The site on this target, an ECF-subfamily RNA polymerase sigma-70 factor from Cyclobacteriaceae, poses a mixed chemical problem. Its helices present aromatic and aliphatic side chains close to several carboxylates, so a binder has to cover greasy surface while accommodating charged groups that are costly to strip of water.

Target sequence: MGNRNQSPNQSTVFDQKTYRKFFEVHFNSVYKRIFFLLNNQEEAEELTQDIFIRIWNRREELSQVENWNAYLLKAATFKAIDYRRKKNDNFVYNDQLDFADEDQDEINQSTEEDRLHLLKKQIDSLPDRCQTIFKLNRYEQMSYADIAKTLDISPKTVENQIGKALKILRKNLLPQLFFGLLQIFH

Starting antibody Fv: VH: QVQLLESGGGLVQPGGSLRLSCAASGFTVSRHPISWVRQAPGKGLEWVSGIYAVLGYTYYADSVKGRFTISRDNSKNTLYLQMNSLRAEDTAVYYCARLEFFPDGTSALAYWGQGTLVTVSS VL: QSVLTQPPSASGTPGQRVTISCSGSSSNIGAYGASWYQQLPGTAPKLLIYKNDERPSGVPDRFSGSKSGTSASLAISGLQSEDEADYYCSASYGSPFRGVFGGGTKLTVL

Modelled complex:
Amino acid sequence: MGNRNQSPNQSTVFDQKTYRKFFEVHFNSVYKRIFFLLNNQEEAEELTQDIFIRIWNRREELSQVENWNAYLLKAATFKAIDYRRKKNDNFVYNDQLDFADEDQDEINQSTEEDRLHLLKKQIDSLPDRCQTIFKLNRYEQMSYADIAKTLDISPKTVENQIGKALKILRKNLLPQLFFGLLQIFH
Amino acid sequence: QVQLLESGGGLVQPGGSLRLSCAASGFTVSRHPISWVRQAPGKGLEWVSGIYAVLGYTYYADSVKGRFTISRDNSKNTLYLQMNSLRAEDTAVYYCARLEFFPDGTSALAYWGQGTLVTVSS
Amino acid sequence: QSVLTQPPSASGTPGQRVTISCSGSSSNIGAYGASWYQQLPGTAPKLLIYKNDERPSGVPDRFSGSKSGTSASLAISGLQSEDEADYYCSASYGSPFRGVFGGGTKLTVL
Repeated sequence: MGNRNQSPNQSTVFDQKTYRKFFEVHFNSVYKRIFFLLNNQEEAEELTQDIFIRIWNRREELSQVENWNAYLLKAATFKAIDYRRKKNDNFVYNDQLDFADEDQDEINQSTEEDRLHLLKKQIDSLPDRCQTIFKLNRYEQMSYADIAKTLDISPKTVENQIGKALKILRKNLLPQLFFGLLQIFH
Repeated sequence: QVQLLESGGGLVQPGGSLRLSCAASGFTVSRHPISWVRQAPGKGLEWVSGIYAVLGYTYYADSVKGRFTISRDNSKNTLYLQMNSLRAEDTAVYYCARLEFFPDGTSALAYWGQGTLVTVSS
Repeated sequence: QSVLTQPPSASGTPGQRVTISCSGSSSNIGAYGASWYQQLPGTAPKLLIYKNDERPSGVPDRFSGSKSGTSASLAISGLQSEDEADYYCSASYGSPFRGVFGGGTKLTVL
């Protein structure tokens, strides 16, 4: 995650050579952030490239960036949020996740890999805001304070959204999977 | 389903040129990194060249740098390898393969074509 | 001069366990991990192991991979005659977008 002090000098405008190296240095961390928010390899690749293309196009405006690692991870987070909102414009939002009883029976009789797949599917079905905050906390191990700072919201809002996510997951998962969620992601 | 189909191989004299094609289906070549990998008869695999997705950055093994040019035509969903100043040691089966990235920072060549044979001989 | 070093050959009898090593450096396997490819005679390579130790669907669980520091290892348990093939390790080198292969290991099933 992120390269300490590997960013180009913030007072200089990228040329093709310094930009190529900047892209190579930061690609993995940006890709990882987007992938964990969207859980889709192709979308993560596309949006990562969009971020870097935008930085190249705005390179003269961005001469004042002091910490490229922080800038890029914030950009990745908001890009993923914006993308998910556009993708879901044609759906009615629902706080409840639907799943069939057969899926629950299958979880009880399936391998650990199948159980993790179904858990990730339930997490990916969470409402947009609480899904993002939950993933940042549990996958990226960000504190409530760091999430609040990154998303420009209060720590109380972060706490409320984590609570909402856990409430939905408790309703929709078998107790063994929910208990495992608490153990695996701690 | 992801498929890659190489073509354009054949017999060519040293110093000559040849252009290989890699036709893709099931995905868009502008959205995925693709590499050329070659294998001389009886020898191992050698990474040759790659092109990264939307940004179009190109990469070459030292053994071919300056002689080979990777490119793509997005309207035909096809990747090309232009090979100039060919030498006998360029004789090989040439594969195209799609590179996949993973969140832990690793990558792998997940999808391969069947290969096309290039023979450089007088 | 290969940046990834594999033994040129390996052998075993059916049912045995065989390991194939791949020695790299901090600029390849250490930074980017490793993948493994199986090449049956007369065919294109196919992905066998990615993310150091993950198998694509369709690859039997008797194939396993591992990474330790700058080295990777492929293990084949319960060796079968159809496992006779060439095996290659691979990693990114210097950046995520440049690749390199090991020299390959010819596995013979006796």

All structures and binding effects here are computed, not measured. HC and LC mark the binder's heavy and light chains, each numbered sequentially rather than by an antibody scheme. Every mutant is built on and compared with the reference, the best design so far.

## Mutant 1

HC R31K, HC Y59Q and LC F97H are made in the starting design. HC R31 rests against target E46, HC Y59 lies on target R20 and hydrogen-bonds to E24, and LC F97 covers target F23, E24 and F27. The combination is predicted to be strongly deleterious. No reliable binding mode emerges. Replacing two large aromatics with more polar groups may leave too little surface buried, though the three effects cannot be separated.

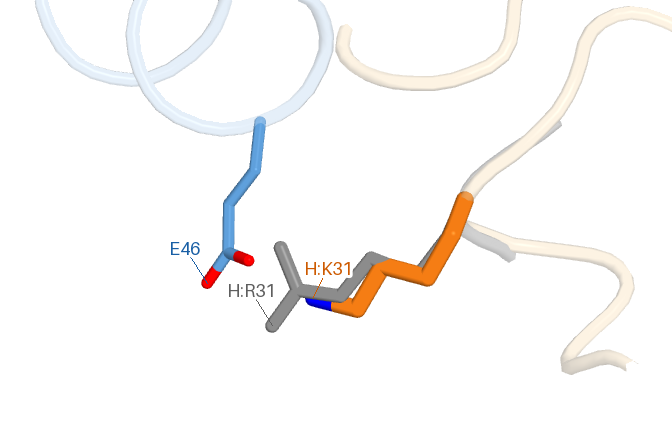
HC R31K near target E46, overlaid on the reference pose, with the old side chain gray, the new one orange and target residues blue. Dashes in these pictures mark polar contacts in a single prediction; only those that persist from model to model count as bonds in the text.

## Mutant 2

HC H32R replaces a histidine that hydrogen-bonds to target E42, and HC V54G removes a side chain lying against target Q49 and I53. Together they are predicted to boost binding greatly, and this mutant becomes the reference.

HC R32 forms a salt bridge with E42, while HC G54 only grazes its old partners. Nearby, HC R31 gains a hydrogen bond to the backbone of target E46, HC P33 meets target E45, and HC L55 reaches target F52. Arginine probably suits the acidic patch better than a mostly neutral histidine, and glycine may let the loops settle closer. Neither is tested alone.

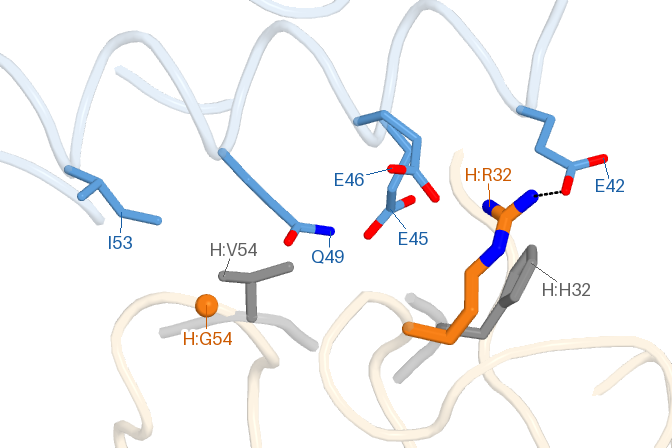
HC H32R and V54G with target E42, E45, E46, Q49 and I53.

## Mutant 3

The substitutions are HC R31F, E100V and G105S. HC R31 now makes salt bridges with target E46 and D50, whereas HC E100 and G105 just brush target Q41 and N28, respectively. Predicted binding is sharply diminished, and the complex cannot be placed with confidence. R31F is the most plausible cause, since a phenyl ring cannot pair with carboxylates.

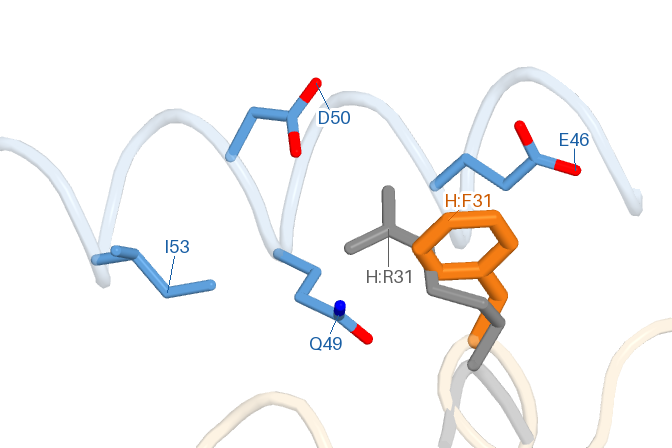
HC R31F with target E46, Q49, D50 and I53.

## Mutant 4

HC Y57D is paired with HC F101W. The tyrosine sits on target R20 and F23. The phenylalanine contacts target F27, Y31 and E45, and its backbone hydrogen-bonds to Y31 and Q41. This pair is predicted to be highly deleterious, and the binder's position becomes uncertain. Aspartate would cover F23 poorly, and tryptophan may be too large for the space beside F27.

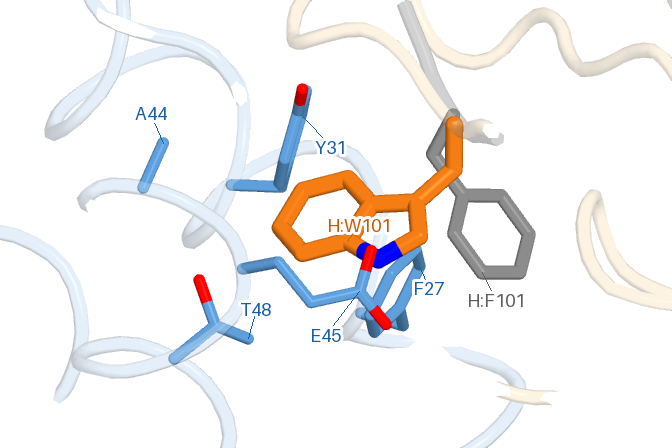
HC F101W, overlaid on the reference pose, with target F27, Y31, A44, E45 and T48.

## Mutant 5

HC G54S adds a small side chain near target Q49 and I53, and HC F101D replaces the ring lying on target F27, Y31 and E45. A large loss of binding is predicted, with no dependable model of the complex. Aspartate likely both gives up aromatic packing and repels E45, although the serine may contribute.

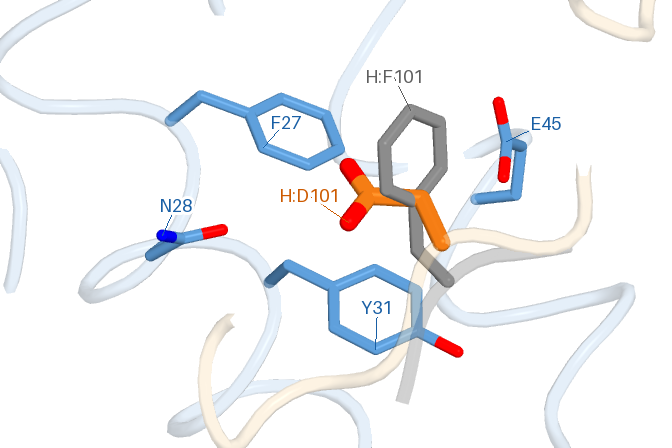
HC F101D, overlaid on the reference pose, with target F27, N28, Y31 and E45.

## Mutant 6

HC L55E and P103K alter two nonpolar contacts: the leucine's with target F23, F52 and I53, and the proline's with target K32, F35 and F36. They are predicted to diminish binding severely.

The binder docks differently, with HC E55 forming a salt bridge to target R54 and HC K103 lying on target F27. A carboxylate probably cannot stay in the leucine's hydrophobic patch, and the new ion pair does not appear to compensate for the shift.

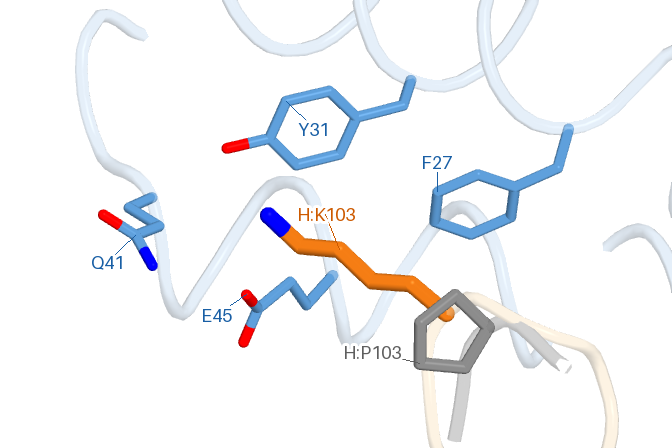
HC P103K with target F27, Y31, Q41 and E45, the reference binder overlaid on the mutant's pose.

## Mutant 7

HC Y57D recurs, now with LC P96Y and F97Y. HC Y57 contacts target R20 and F23, LC P96 touches target F27, and LC F97 spans target F23, E24 and F27. The predicted effect is strongly deleterious, and no convincing pose is found. All three substitutions disturb the covering of F23 and F27. Y57D, shared with mutant 4, is a suspect, but the tyrosines could also crowd or reshape CDR-L3.

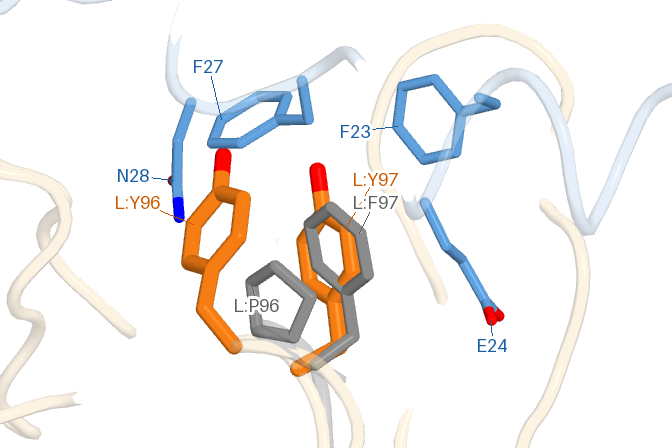
LC P96Y and F97Y, overlaid on the reference pose, with target F23, E24, F27 and N28.

## Mutant 8

HC Y57N, F101L and P103I change the residues resting on target R20 and F23, on F27, Y31 and E45, and on K32, F35 and F36, respectively. Binding is predicted to fall steeply, and the docking is unresolved. Leucine and isoleucine keep CDR-H3 greasy, so ring shape or loop rigidity may matter, or the loss may stem from asparagine at HC 57.

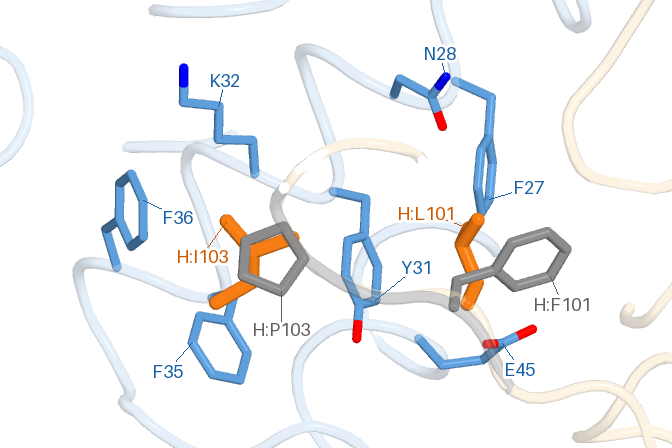
HC F101L and P103I, overlaid on the reference pose, with target F27, N28, Y31, K32, F35, F36 and E45.

## Mutant 9

This mutant carries HC Y57F, E100Q and P103E. The tyrosine lies on target R20 and F23, the glutamate skims target Q41, and the proline contacts target K32, F35 and F36. The set is predicted to be beneficial and is carried forward as the reference.

HC F57 keeps the tyrosine's partners and adds target Y19, suggesting that the ring matters more than the hydroxyl. HC Q100 only lightly touches target Y31, Q41 and E45, but removing a negative charge near E45 plausibly relieves repulsion. HC E103 retains only F35. HC F101 also loses its backbone bond to Q41, and LC P96 leaves target F27, so the contacts explain the gain only in part.

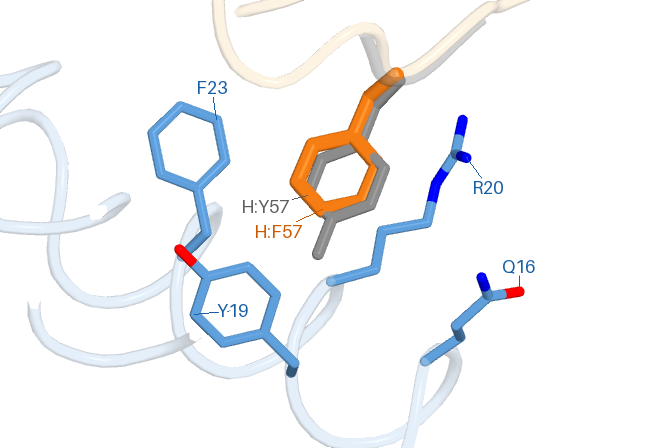
HC Y57F with target Q16, Y19, R20 and F23.

## Mutant 10

HC T58V changes a residue whose backbone hydrogen-bonds to target R20, and HC R98T replaces a salt-bridge partner of target E42. The pair is predicted to diminish binding.

Valine preserves the backbone bond, but HC T98 makes no lasting target contact, and HC R32 loses a salt bridge to target E46. Reduced positive charge opposite the acidic patch is the likelier explanation.

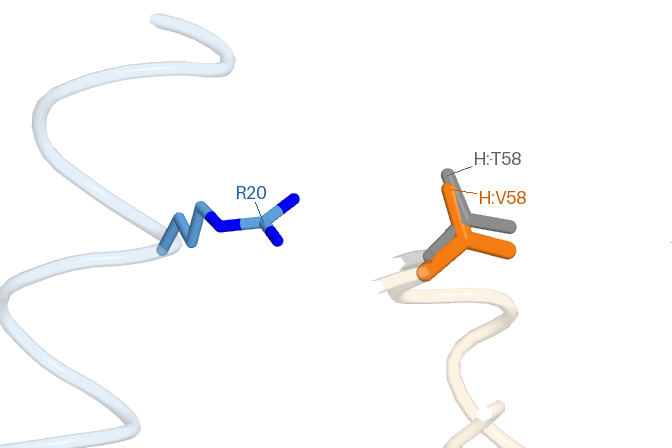
HC T58V with target R20.

## Mutant 11

HC P33A and G54A put alanine in place of a proline touching target E45 and a glycine whose backbone bonds to target Q49. The result is predicted to be neutral, so the reference is unchanged.

Both alanines make only glancing contact. HC R31 and Y52 gain hydrogen bonds to Q49 and HC Y52 meets E45, while HC F102 leaves target Q41 and LC F97 leaves target E24. These shifts seem to balance.

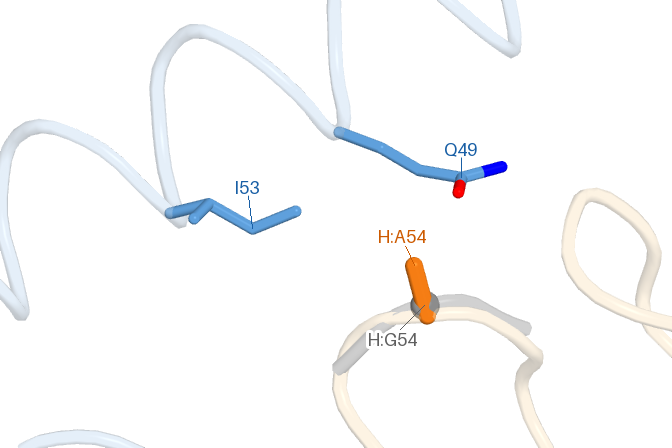
HC G54A with target Q49 and I53.

## Mutant 12

HC F57Y restores the tyrosine over target Y19, R20 and F23. With it come HC T58W, where the backbone bonds to R20, and HC F101T, at the ring on target F27 and Y31. The trio is predicted to be very deleterious and yields no trustworthy pose. Earlier references dock with HC Y57, so the lost ring at HC 101 or the bulk at HC 58 is more likely responsible.

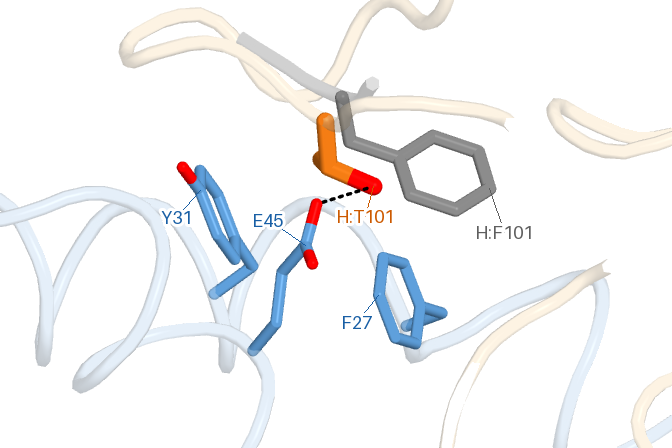
HC F101T with target F27, Y31 and E45.

## Mutant 13

HC P33V and LC S95T replace residues that touch target E45 and E24, respectively. They are predicted to boost binding, and both enter the reference.

HC V33 has no persistent target contact, and LC T95 stays on E24. The bonding around target Q49 rearranges: the HC S30 backbone and HC R31 side chain take over from the backbones of HC R31 and G54. HC F102 loses contact with target Q41. Valine may let CDR-H1 adjust, or threonine may fit E24 more snugly, but the contacts do not settle the cause.

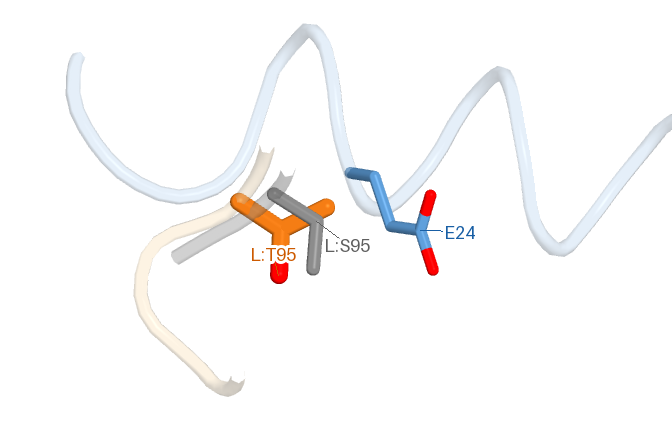
LC S95T with target E24.

## Mutant 14

The substitutions are HC F57N, Y59P and F102W. HC F57 covers target Y19, R20 and F23, HC Y59 contacts R20 and hydrogen-bonds to target E24, and the HC F102 backbone bonds to target Y31. Together they are predicted to diminish binding drastically, leaving the binding mode undefined. CDR-H2 loses two rings, and proline may also distort its strand.

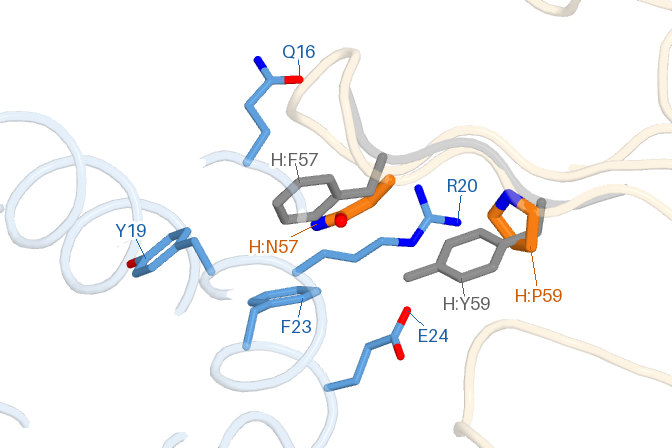
HC F57N and Y59P, overlaid on the reference pose, with target Q16, Y19, R20, F23 and E24.

## Mutant 15

HC L55W enlarges the residue on target F23, F52 and I53. HC Q100M replaces a hydrogen-bond partner of target Q41, and HC F101Y adds a hydroxyl to the ring on target F27, Y31 and E45. This mutant is predicted to be strongly deleterious.

HC W55 lies on target Y19 and W56 instead, and HC M100 loses the Q41 bond. HC Y101 gains a hydrogen bond to target N28 and HC R98 a salt bridge to E45, but HC R31, R32 and Y59 each give up a contact. Tryptophan may not fit the leucine's niche, and the new polar bonds apparently fail to offset the losses.

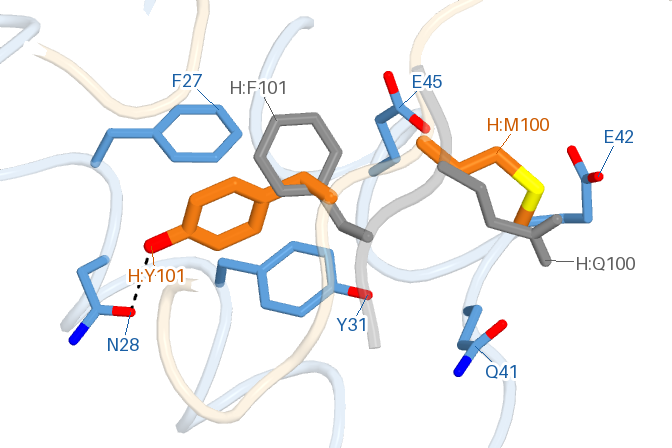
HC F101Y and Q100M with target F27, N28, Y31, Q41, E42 and E45.

## What the target wants

The best design is mutant 13, which carries HC H32R, P33V, V54G, Y57F, E100Q and P103E, and LC S95T. It has a confidently modelled interface and is predicted to bind far better than the start.

Final sequence: VH: QVQLLESGGGLVQPGGSLRLSCAASGFTVSRRVISWVRQAPGKGLEWVSGIYAGLGFTYYADSVKGRFTISRDNSKNTLYLQMNSLRAEDTAVYYCARLQFFEDGTSALAYWGQGTLVTVSS VL: QSVLTQPPSASGTPGQRVTISCSGSSSNIGAYGASWYQQLPGTAPKLLIYKNDERPSGVPDRFSGSKSGTSASLAISGLQSEDEADYYCSASYGTPFRGVFGGGTKLTVL

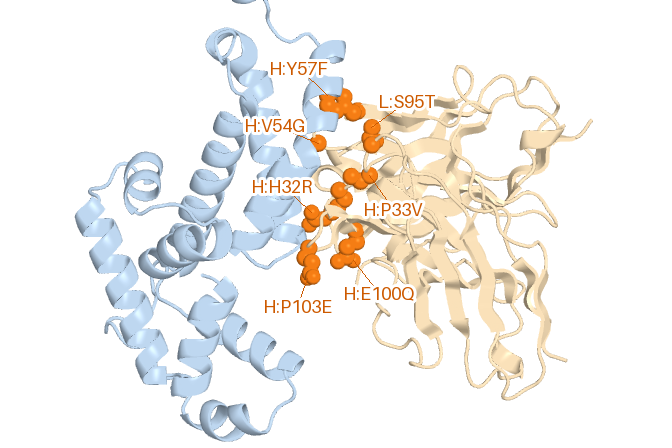
The whole final complex, with the target pale blue, the binder pale orange and side chains that differ from the start as orange spheres.

Because substitutions always come in groups, single-position preferences are inferences. Opposite target E42, E45, E46 and D50, the predictions favor arginine at HC 31, 32 and 98, with a neutral amide at HC 100.

Over target Y19, F23, F27 and Y31, they favor aromatic rings at HC 52, 57 and 101 and LC 97, plus tyrosine at HC 59 to bond with target E24. Leucine at HC 55 suits target F23, F52 and I53, with glycine or alanine beside it at HC 54. HC 33 and 103 appear more tolerant.

The predictions argue against removing those arginines, placing small polar residues at HC 57, or putting charge or extra bulk at HC 55. HC F101 is best kept, since every mutant that changes it, even to another aromatic, is predicted to bind much worse.